Engineer: A tyrosine on one of the target's strands sits at the heart of this site. The target is a MaoC-like domain-containing protein from Sporosarcina: MTAFQFQVTRGDIERYADVSHDRNPIHLNEKSAKAAGFSGEIAHGMLTMAKMVSIVVNEFLEPHQFMESYEFTFLAPVYVDDIVTVQVVPKGKEYRVSGICRGELVVRGIVSV

The starting design is a 63-residue minibinder: QSQYYIPGPTARGKIKKIDVDLSPNEKKLFEALDQVLKKTQPSMSDEERKKATFELLDLVLGR

Predicted complex (target, then binder):
């Protein structure tokens, strides 16, 4: 079974900030992130979700399935250069998705088809 | 914990199909990303958002 994972690089975060116009300094400035209580800059939650959805769509959906809806809950920060390991469990018309960093569940989601 | 990571924030949305020249999987992903931008940047025009969504599609696909 192939393990699925991605890294959220500083370059990814800068690209997402530019395109989305979400330049909250907790993502882009170390001093601002530390003032907010993080140990360093963190990824946008929506960027992490987008990368997880890409794995579900490309690696798990059957040819006839389309994503009808989604629900993701952000449980802990993903830091710059963290590697997110993705687990996907099909259950009926849902794909239950988990993102894990350094042994900690950081994102949980459901993709409904 | 910071304001950004209030325990239990949830993102959810429904996907509307769009007719663009993309593969079936790319269309699915495009629609999801488009809704993310619409929700987070409601002041973007539809044209600006579609262009930004193509950029995000490339980003998440590693292109």
């Amino acid at each position: 079974m192939t393990a699925f994972q991605f890294q959220v690089t500083r370059g990814d975060i800068e690209r997402y900030a530019d395109v989305s116009h979400d330049r909250n300094p907790i993502h882009l400035n170390e001093k601002s992130a530390k003032a907010a209580g993080f140990s360093g800059e963190i990824a946008h939650g929506m960027l992490t979700m987008a990368k997880m959805v890409s794995i579900v769509v490309n690696e798990f959906l059957e040819p006839h399935q389309f994503m009808e809806s989604y629900e993701f809950t952000f449980l802990a920060p993903v830091y710059v250069d963290d590697i997110v390991t993705v687990q996907v469990v099909p259950k009926g018309k849902e794909y239950r998705v988990s993102g894990i960093c350094r042994g900690e569940l950081v994102v949980r989601g459901i993709v409904s088809v | 914990q910071s304001q950004y990571y209030i325990p239990g924030p949830t993102a959810r949305g429904k996907i509307k199909k769009i007719d663009v020249d993309l593969s079936p999987n790319e269309k699915k992903l495009f629609e999801a990303l488009d809704q993310v931008l619409k929700k987070t940047q409601p002041s973007m025009s539809d044209e600006e958002r579609k262009k930004a969504t193509f950029e995000l599609l490339d980003l998440v696909l590693g292109r």

Analyst: That is target Tyr70. The binder pairs a strand with the target's 68–74 stretch and lays two helices against neighbouring helices. Structures and outcomes here are all computed, with binding judged from predicted interfaces rather than measured.

Engineer: How would binding shift if the binder took on D58P?

Analyst: It is predicted to weaken. Asp58, in the binder's second helix, only grazes target Arg15, but with proline the complex cannot be modelled reliably. Proline lacks a backbone NH and probably disrupts the helix.

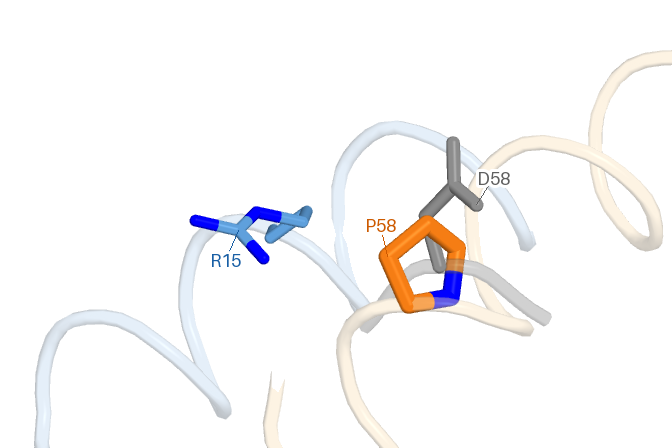
D58P near target Arg15, with the old side chain gray, the new one orange and target residues blue. Throughout, dashed lines are the polar contacts of just the one model drawn; the text follows the consensus of the predictions, so the two can differ.

Engineer: Predict the consequence of Q35H.

Analyst: Probably much stronger engagement. Gln35, in the first helix, hardly reaches target Tyr70, whereas histidine hydrogen-bonds to it and packs against it. A polar ring plausibly suits tyrosine's ring and hydroxyl together. Binder Leu37 also gains target Val19. This becomes the best design so far, on which subsequent candidates build.

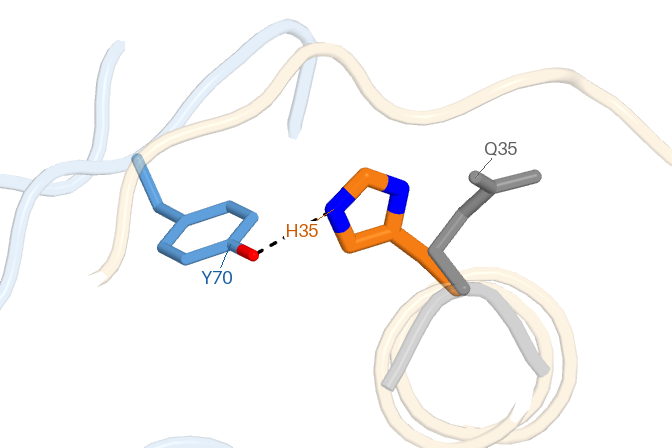
Q35H beside target Tyr70.

Engineer: Up, down or flat for A11Y?

Analyst: Flat, by prediction, so alanine stays. On the binder's strand, tyrosine keeps alanine's backbone bond to target Phe72 and its packing on Met46 and Phe74, adding Gly45 and Met49. Binder Val60 loses target Ser54. The ring apparently fits without net benefit.

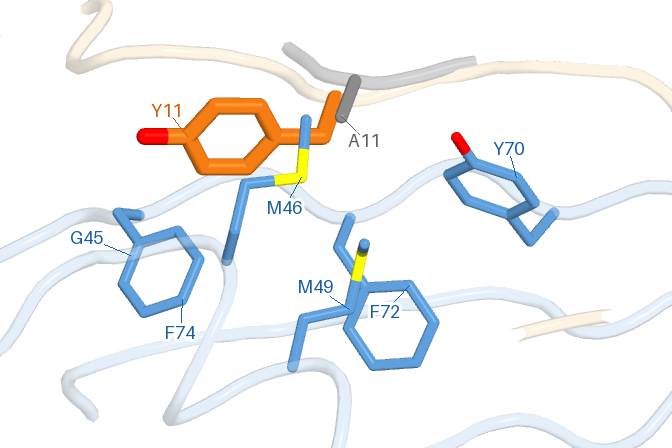
A11Y among target Gly45, Met46, Met49, Phe72 and Phe74.

Engineer: Is K17L/K39E favourable or unfavourable?

Analyst: Strongly unfavourable in the model. Loop position 17 touches target Phe66 either way, while first-helix position 39 loses a faint contact with target Tyr70. Binder Lys28 loses its bond to target Glu62's backbone. Removing two positive charges may matter, but neither substitution is isolated.

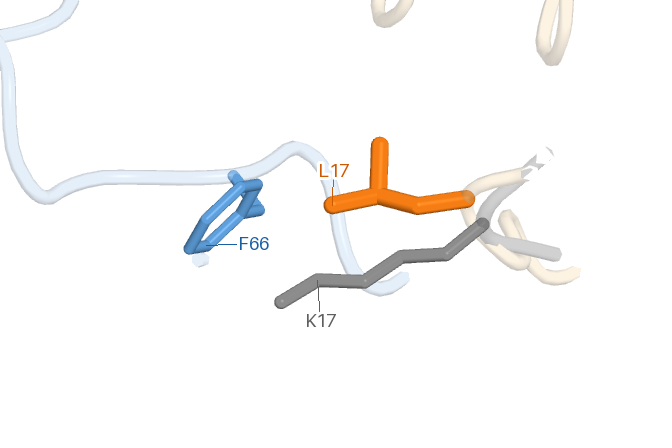
K17L beside target Phe66.

Engineer: Would L61F hurt the binder's grip?

Analyst: Yes, the predicted grip is far weaker. Leu61, in the second helix, skims target Ser54 and Asn58. Phenylalanine rests on Asn58, while binder Leu37 loses target Val19. The ring may be too bulky for this polar edge.

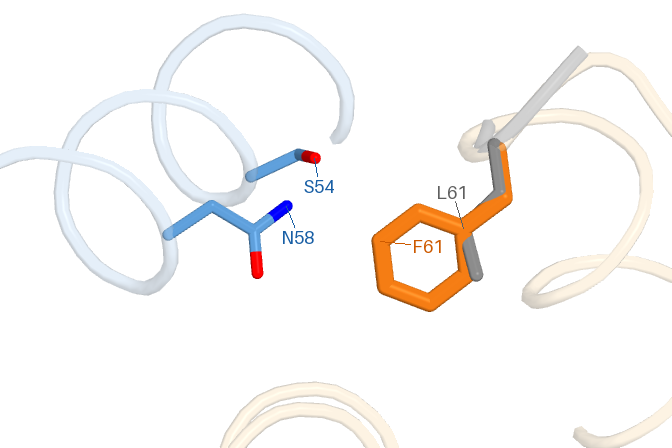
L61F near target Ser54 and Asn58.

Engineer: Does I15H cost us anything?

Analyst: Yes, a great deal of predicted binding. Strand residue Ile15 nestles against target Met67, Glu68 and Tyr70 and bonds to Glu68's backbone. Histidine keeps none of that, and binder Thr10 loses its bond to target Thr73. A hydrophobic side chain seems to anchor the strand here.

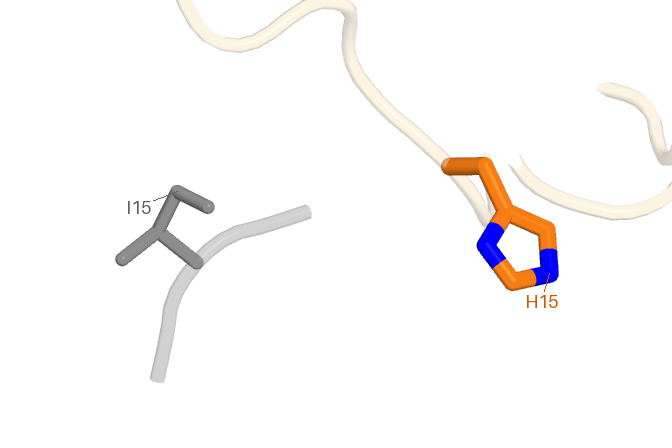
I15H, with the old binder laid onto the new pose and no target residue close enough to draw.

Engineer: How would binding shift with K14L/L59V?

Analyst: It would likely weaken. Strand position 14 remains marginal to target Glu68 and Ser69. In the second helix, the shorter Val59 keeps target Asp12 and Arg15 but loses Tyr16. Binder Ala32, Leu37 and Val60 also shed contacts, and either substitution could be responsible.

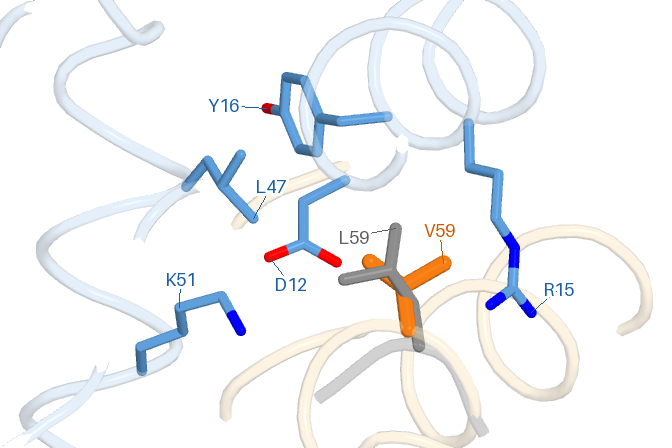
L59V near target Asp12, Arg15 and Tyr16.

Engineer: What do you predict for E48R/E55V?

Analyst: Probably much weaker engagement. Both second-helix glutamates are peripheral. Arg48 now hydrogen-bonds to target His21 and Val55 meets target Val19, but the binder shifts, and its Ala11 loses target Met46 and Phe74. The local gains seem to come at the strand's expense.

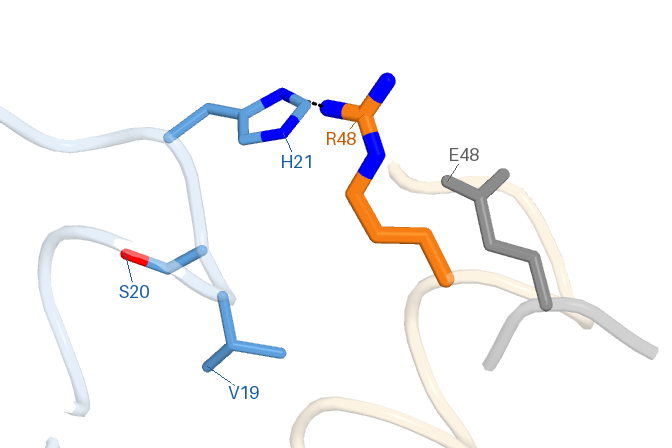
E48R near target Val19, Ser20 and His21.

Engineer: Up, down or flat for K28E/L29F?

Analyst: Sharply down in the prediction, with no dependable pose. In the first helix, Lys28 bonds to the backbone of target Glu62, Pro63 and Gln65, and Leu29 lies against target Val53 and Ser54. Glutamate cannot donate those bonds and phenylalanine may crowd the helix, though their effects are inseparable.

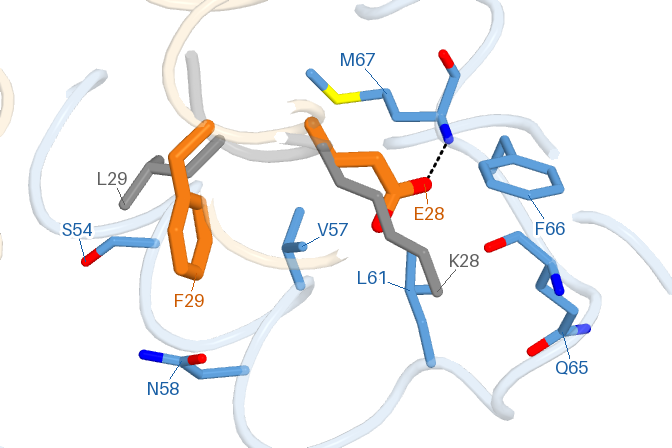
K28E/L29F near target Ser54, Val57, Gln65 and Phe66.

Engineer: Is G8L/L29H favourable?

Analyst: It is predicted to be very unfavourable. On the strand, Leu8 reaches target Thr73 and Leu75, where glycine made little contact. His29 hydrogen-bonds to target Ser54 and touches Val57 but gives up Val53, and binder Ala32 loses target Met67. Polarity at 29 may be unwelcome, but Leu8 could also contribute.

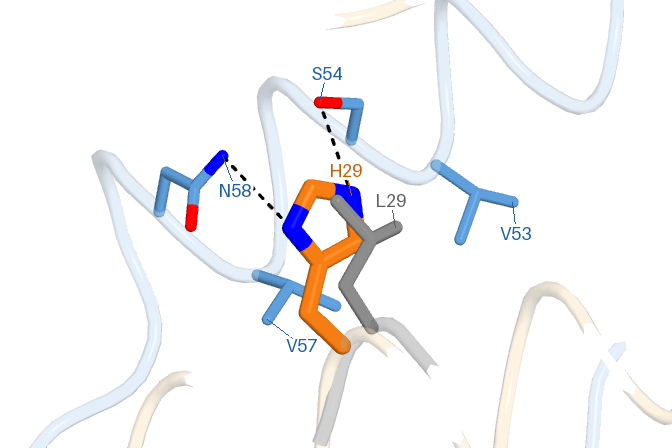
L29H near target Val53, Ser54 and Val57.

Engineer: Would A32D hurt the grip?

Analyst: Yes, severely in the model, which finds no trustworthy pose. Ala32, in the first helix, sits against target Met67. Aspartate probably forces a charge into a tight hydrophobic space.

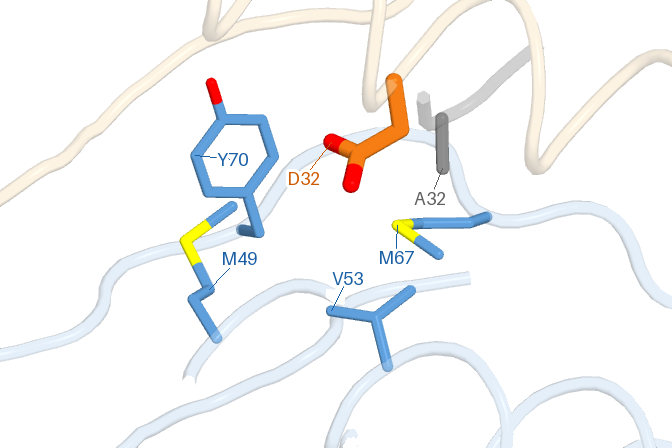
A32D among target Met49, Val53, Met67 and Tyr70.

Engineer: Does G13R/R63Q cost anything?

Analyst: Yes, the predicted loss is large. Strand position 13 loses its backbone bond to target Tyr70, and terminal position 63 trades target Arg15 for Lys51. The binder moves, and its Pro9 and Thr10 lose their hydrogen bonds. I suspect arginine disturbs the strand pairing, although it is not tested alone.

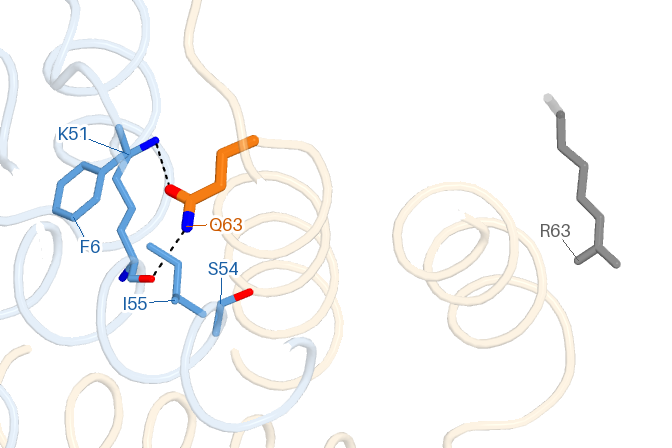
R63Q near target Lys51 and Ser54, with the old binder laid onto the new pose.

Engineer: How would binding shift with E48Y/L59I?

Analyst: It would probably not shift, so neither is kept. Position 48 loses its faint contact with target His21. Ile59, like valine, holds target Asp12 and Arg15 but not Tyr16, suggesting that losing Tyr16 does not by itself explain the earlier decline.

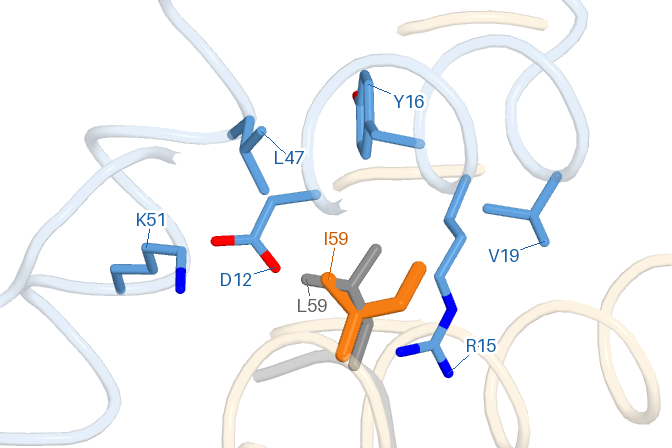
L59I near target Asp12, Arg15 and Tyr16.

Engineer: Predict the consequence of Q41S/E55K.

Analyst: Probably stronger engagement. In the loop between the helices, Ser41 keeps glutamine's bond to target Ser20's backbone but drops its packing on Ser20 and His21. Lys55 settles against target Val19. Valine did too, in a much poorer candidate, so the contacts do not explain the gain, and neither substitution gets sole credit. Both join Q35H in the best design so far.

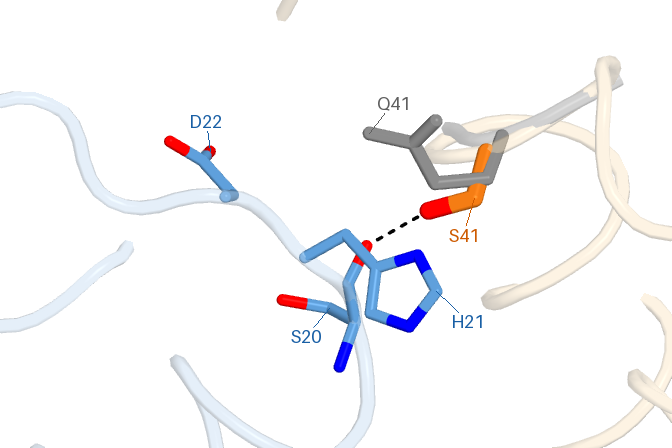
Q41S near target Ser20, His21 and Asp22.

Engineer: Up, down or flat for Y5R?

Analyst: Flat is the prediction, and tyrosine stays. Binder Tyr5, in the N-terminal loop, touches the target in the starting design but has no persistent contact in the best design so far. Arginine finds none either.

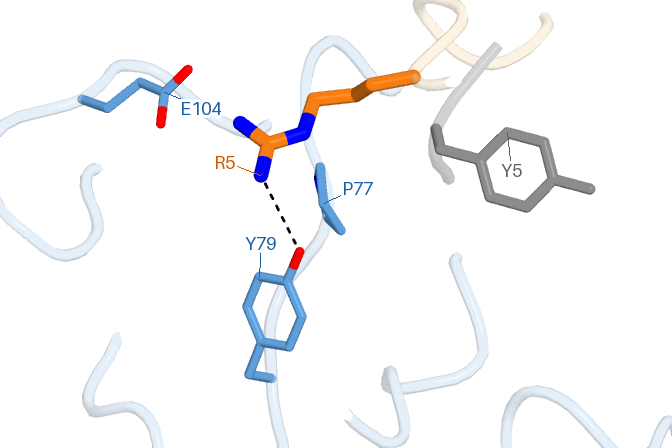
Y5R near target Pro77, Tyr79 and Glu104, with the old binder laid onto the new pose.

Engineer: Is Y4F favourable or unfavourable?

Analyst: Neither; it looks neutral in the model and is not kept. Loop residue Tyr4 lies on target Ile42, Gly45 and Pro77. Phenylalanine loses these, while binder Tyr5 gains target Leu75 and binder Ala11 regains target Met46, perhaps compensating.

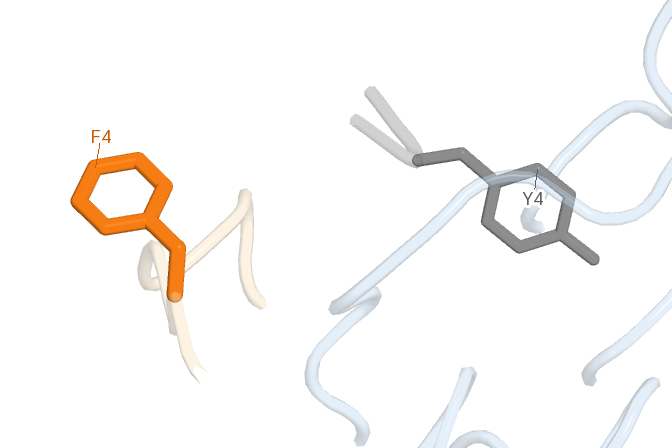
Y4F, with the old binder laid onto the new pose and no target residue close enough to draw.

Engineer: Would K28S hurt the grip?

Analyst: Yes, it is expected to weaken. Serine bonds to target Met67's backbone but forfeits lysine's bonds to target Glu62, Pro63 and Gln65 and its packing on Phe66. Lysine's reach and positive tip likely suit that loop's carbonyls.

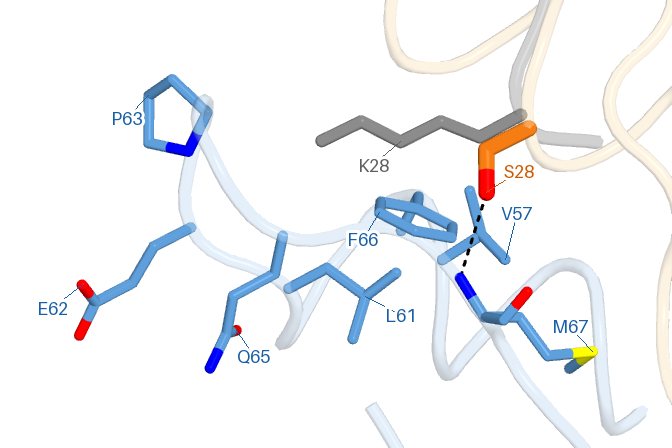
K28S near target Glu62, Pro63, Gln65, Phe66 and Met67.

Engineer: Does Y4N cost anything?

Analyst: No, predicted binding holds, and tyrosine stays. Asparagine loses the same target contacts as phenylalanine, so this packing appears dispensable.

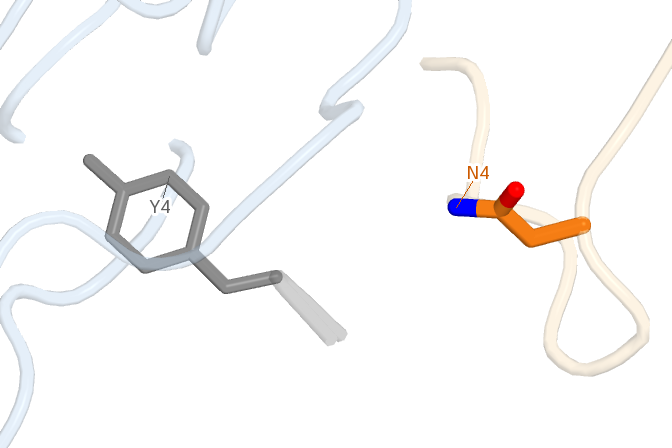
Y4N, with the old binder laid onto the new pose and no target residue close enough to draw.

Engineer: Which design comes out best overall?

Analyst: Q35H/Q41S/E55K, with a confidently modelled interface and predicted binding far above the start: QSQYYIPGPTARGKIKKIDVDLSPNEKKLFEALDHVLKKTSPSMSDEERKKATFKLLDLVLGR

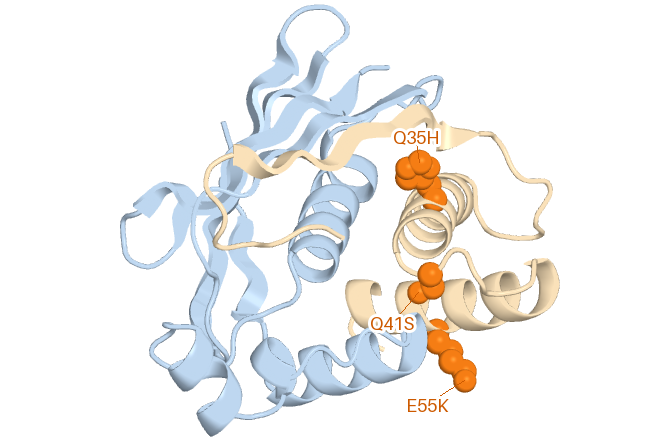
The whole final complex, with the target pale blue, the binder pale orange and side chains that differ from the start as orange spheres.

Engineer: What does this target want from a binder?

Analyst: The predictions favour a strand paired with target residues 68–74, keeping binder Gly13 and a hydrophobic Ile15. In the first helix, they favour histidine at 35 against target Tyr70, a long positive side chain at 28 for the target's loop carbonyls, leucine at 29 by target Val53, and a small nonpolar residue at 32 against target Met67. Ser41 and Lys55 are favoured as a pair, while binder positions 4, 5 and 11 look tolerant.

They disfavour proline at 58, an aromatic ring at 61, charge at 32, histidine at 15, and new peripheral contacts that come with a displaced strand.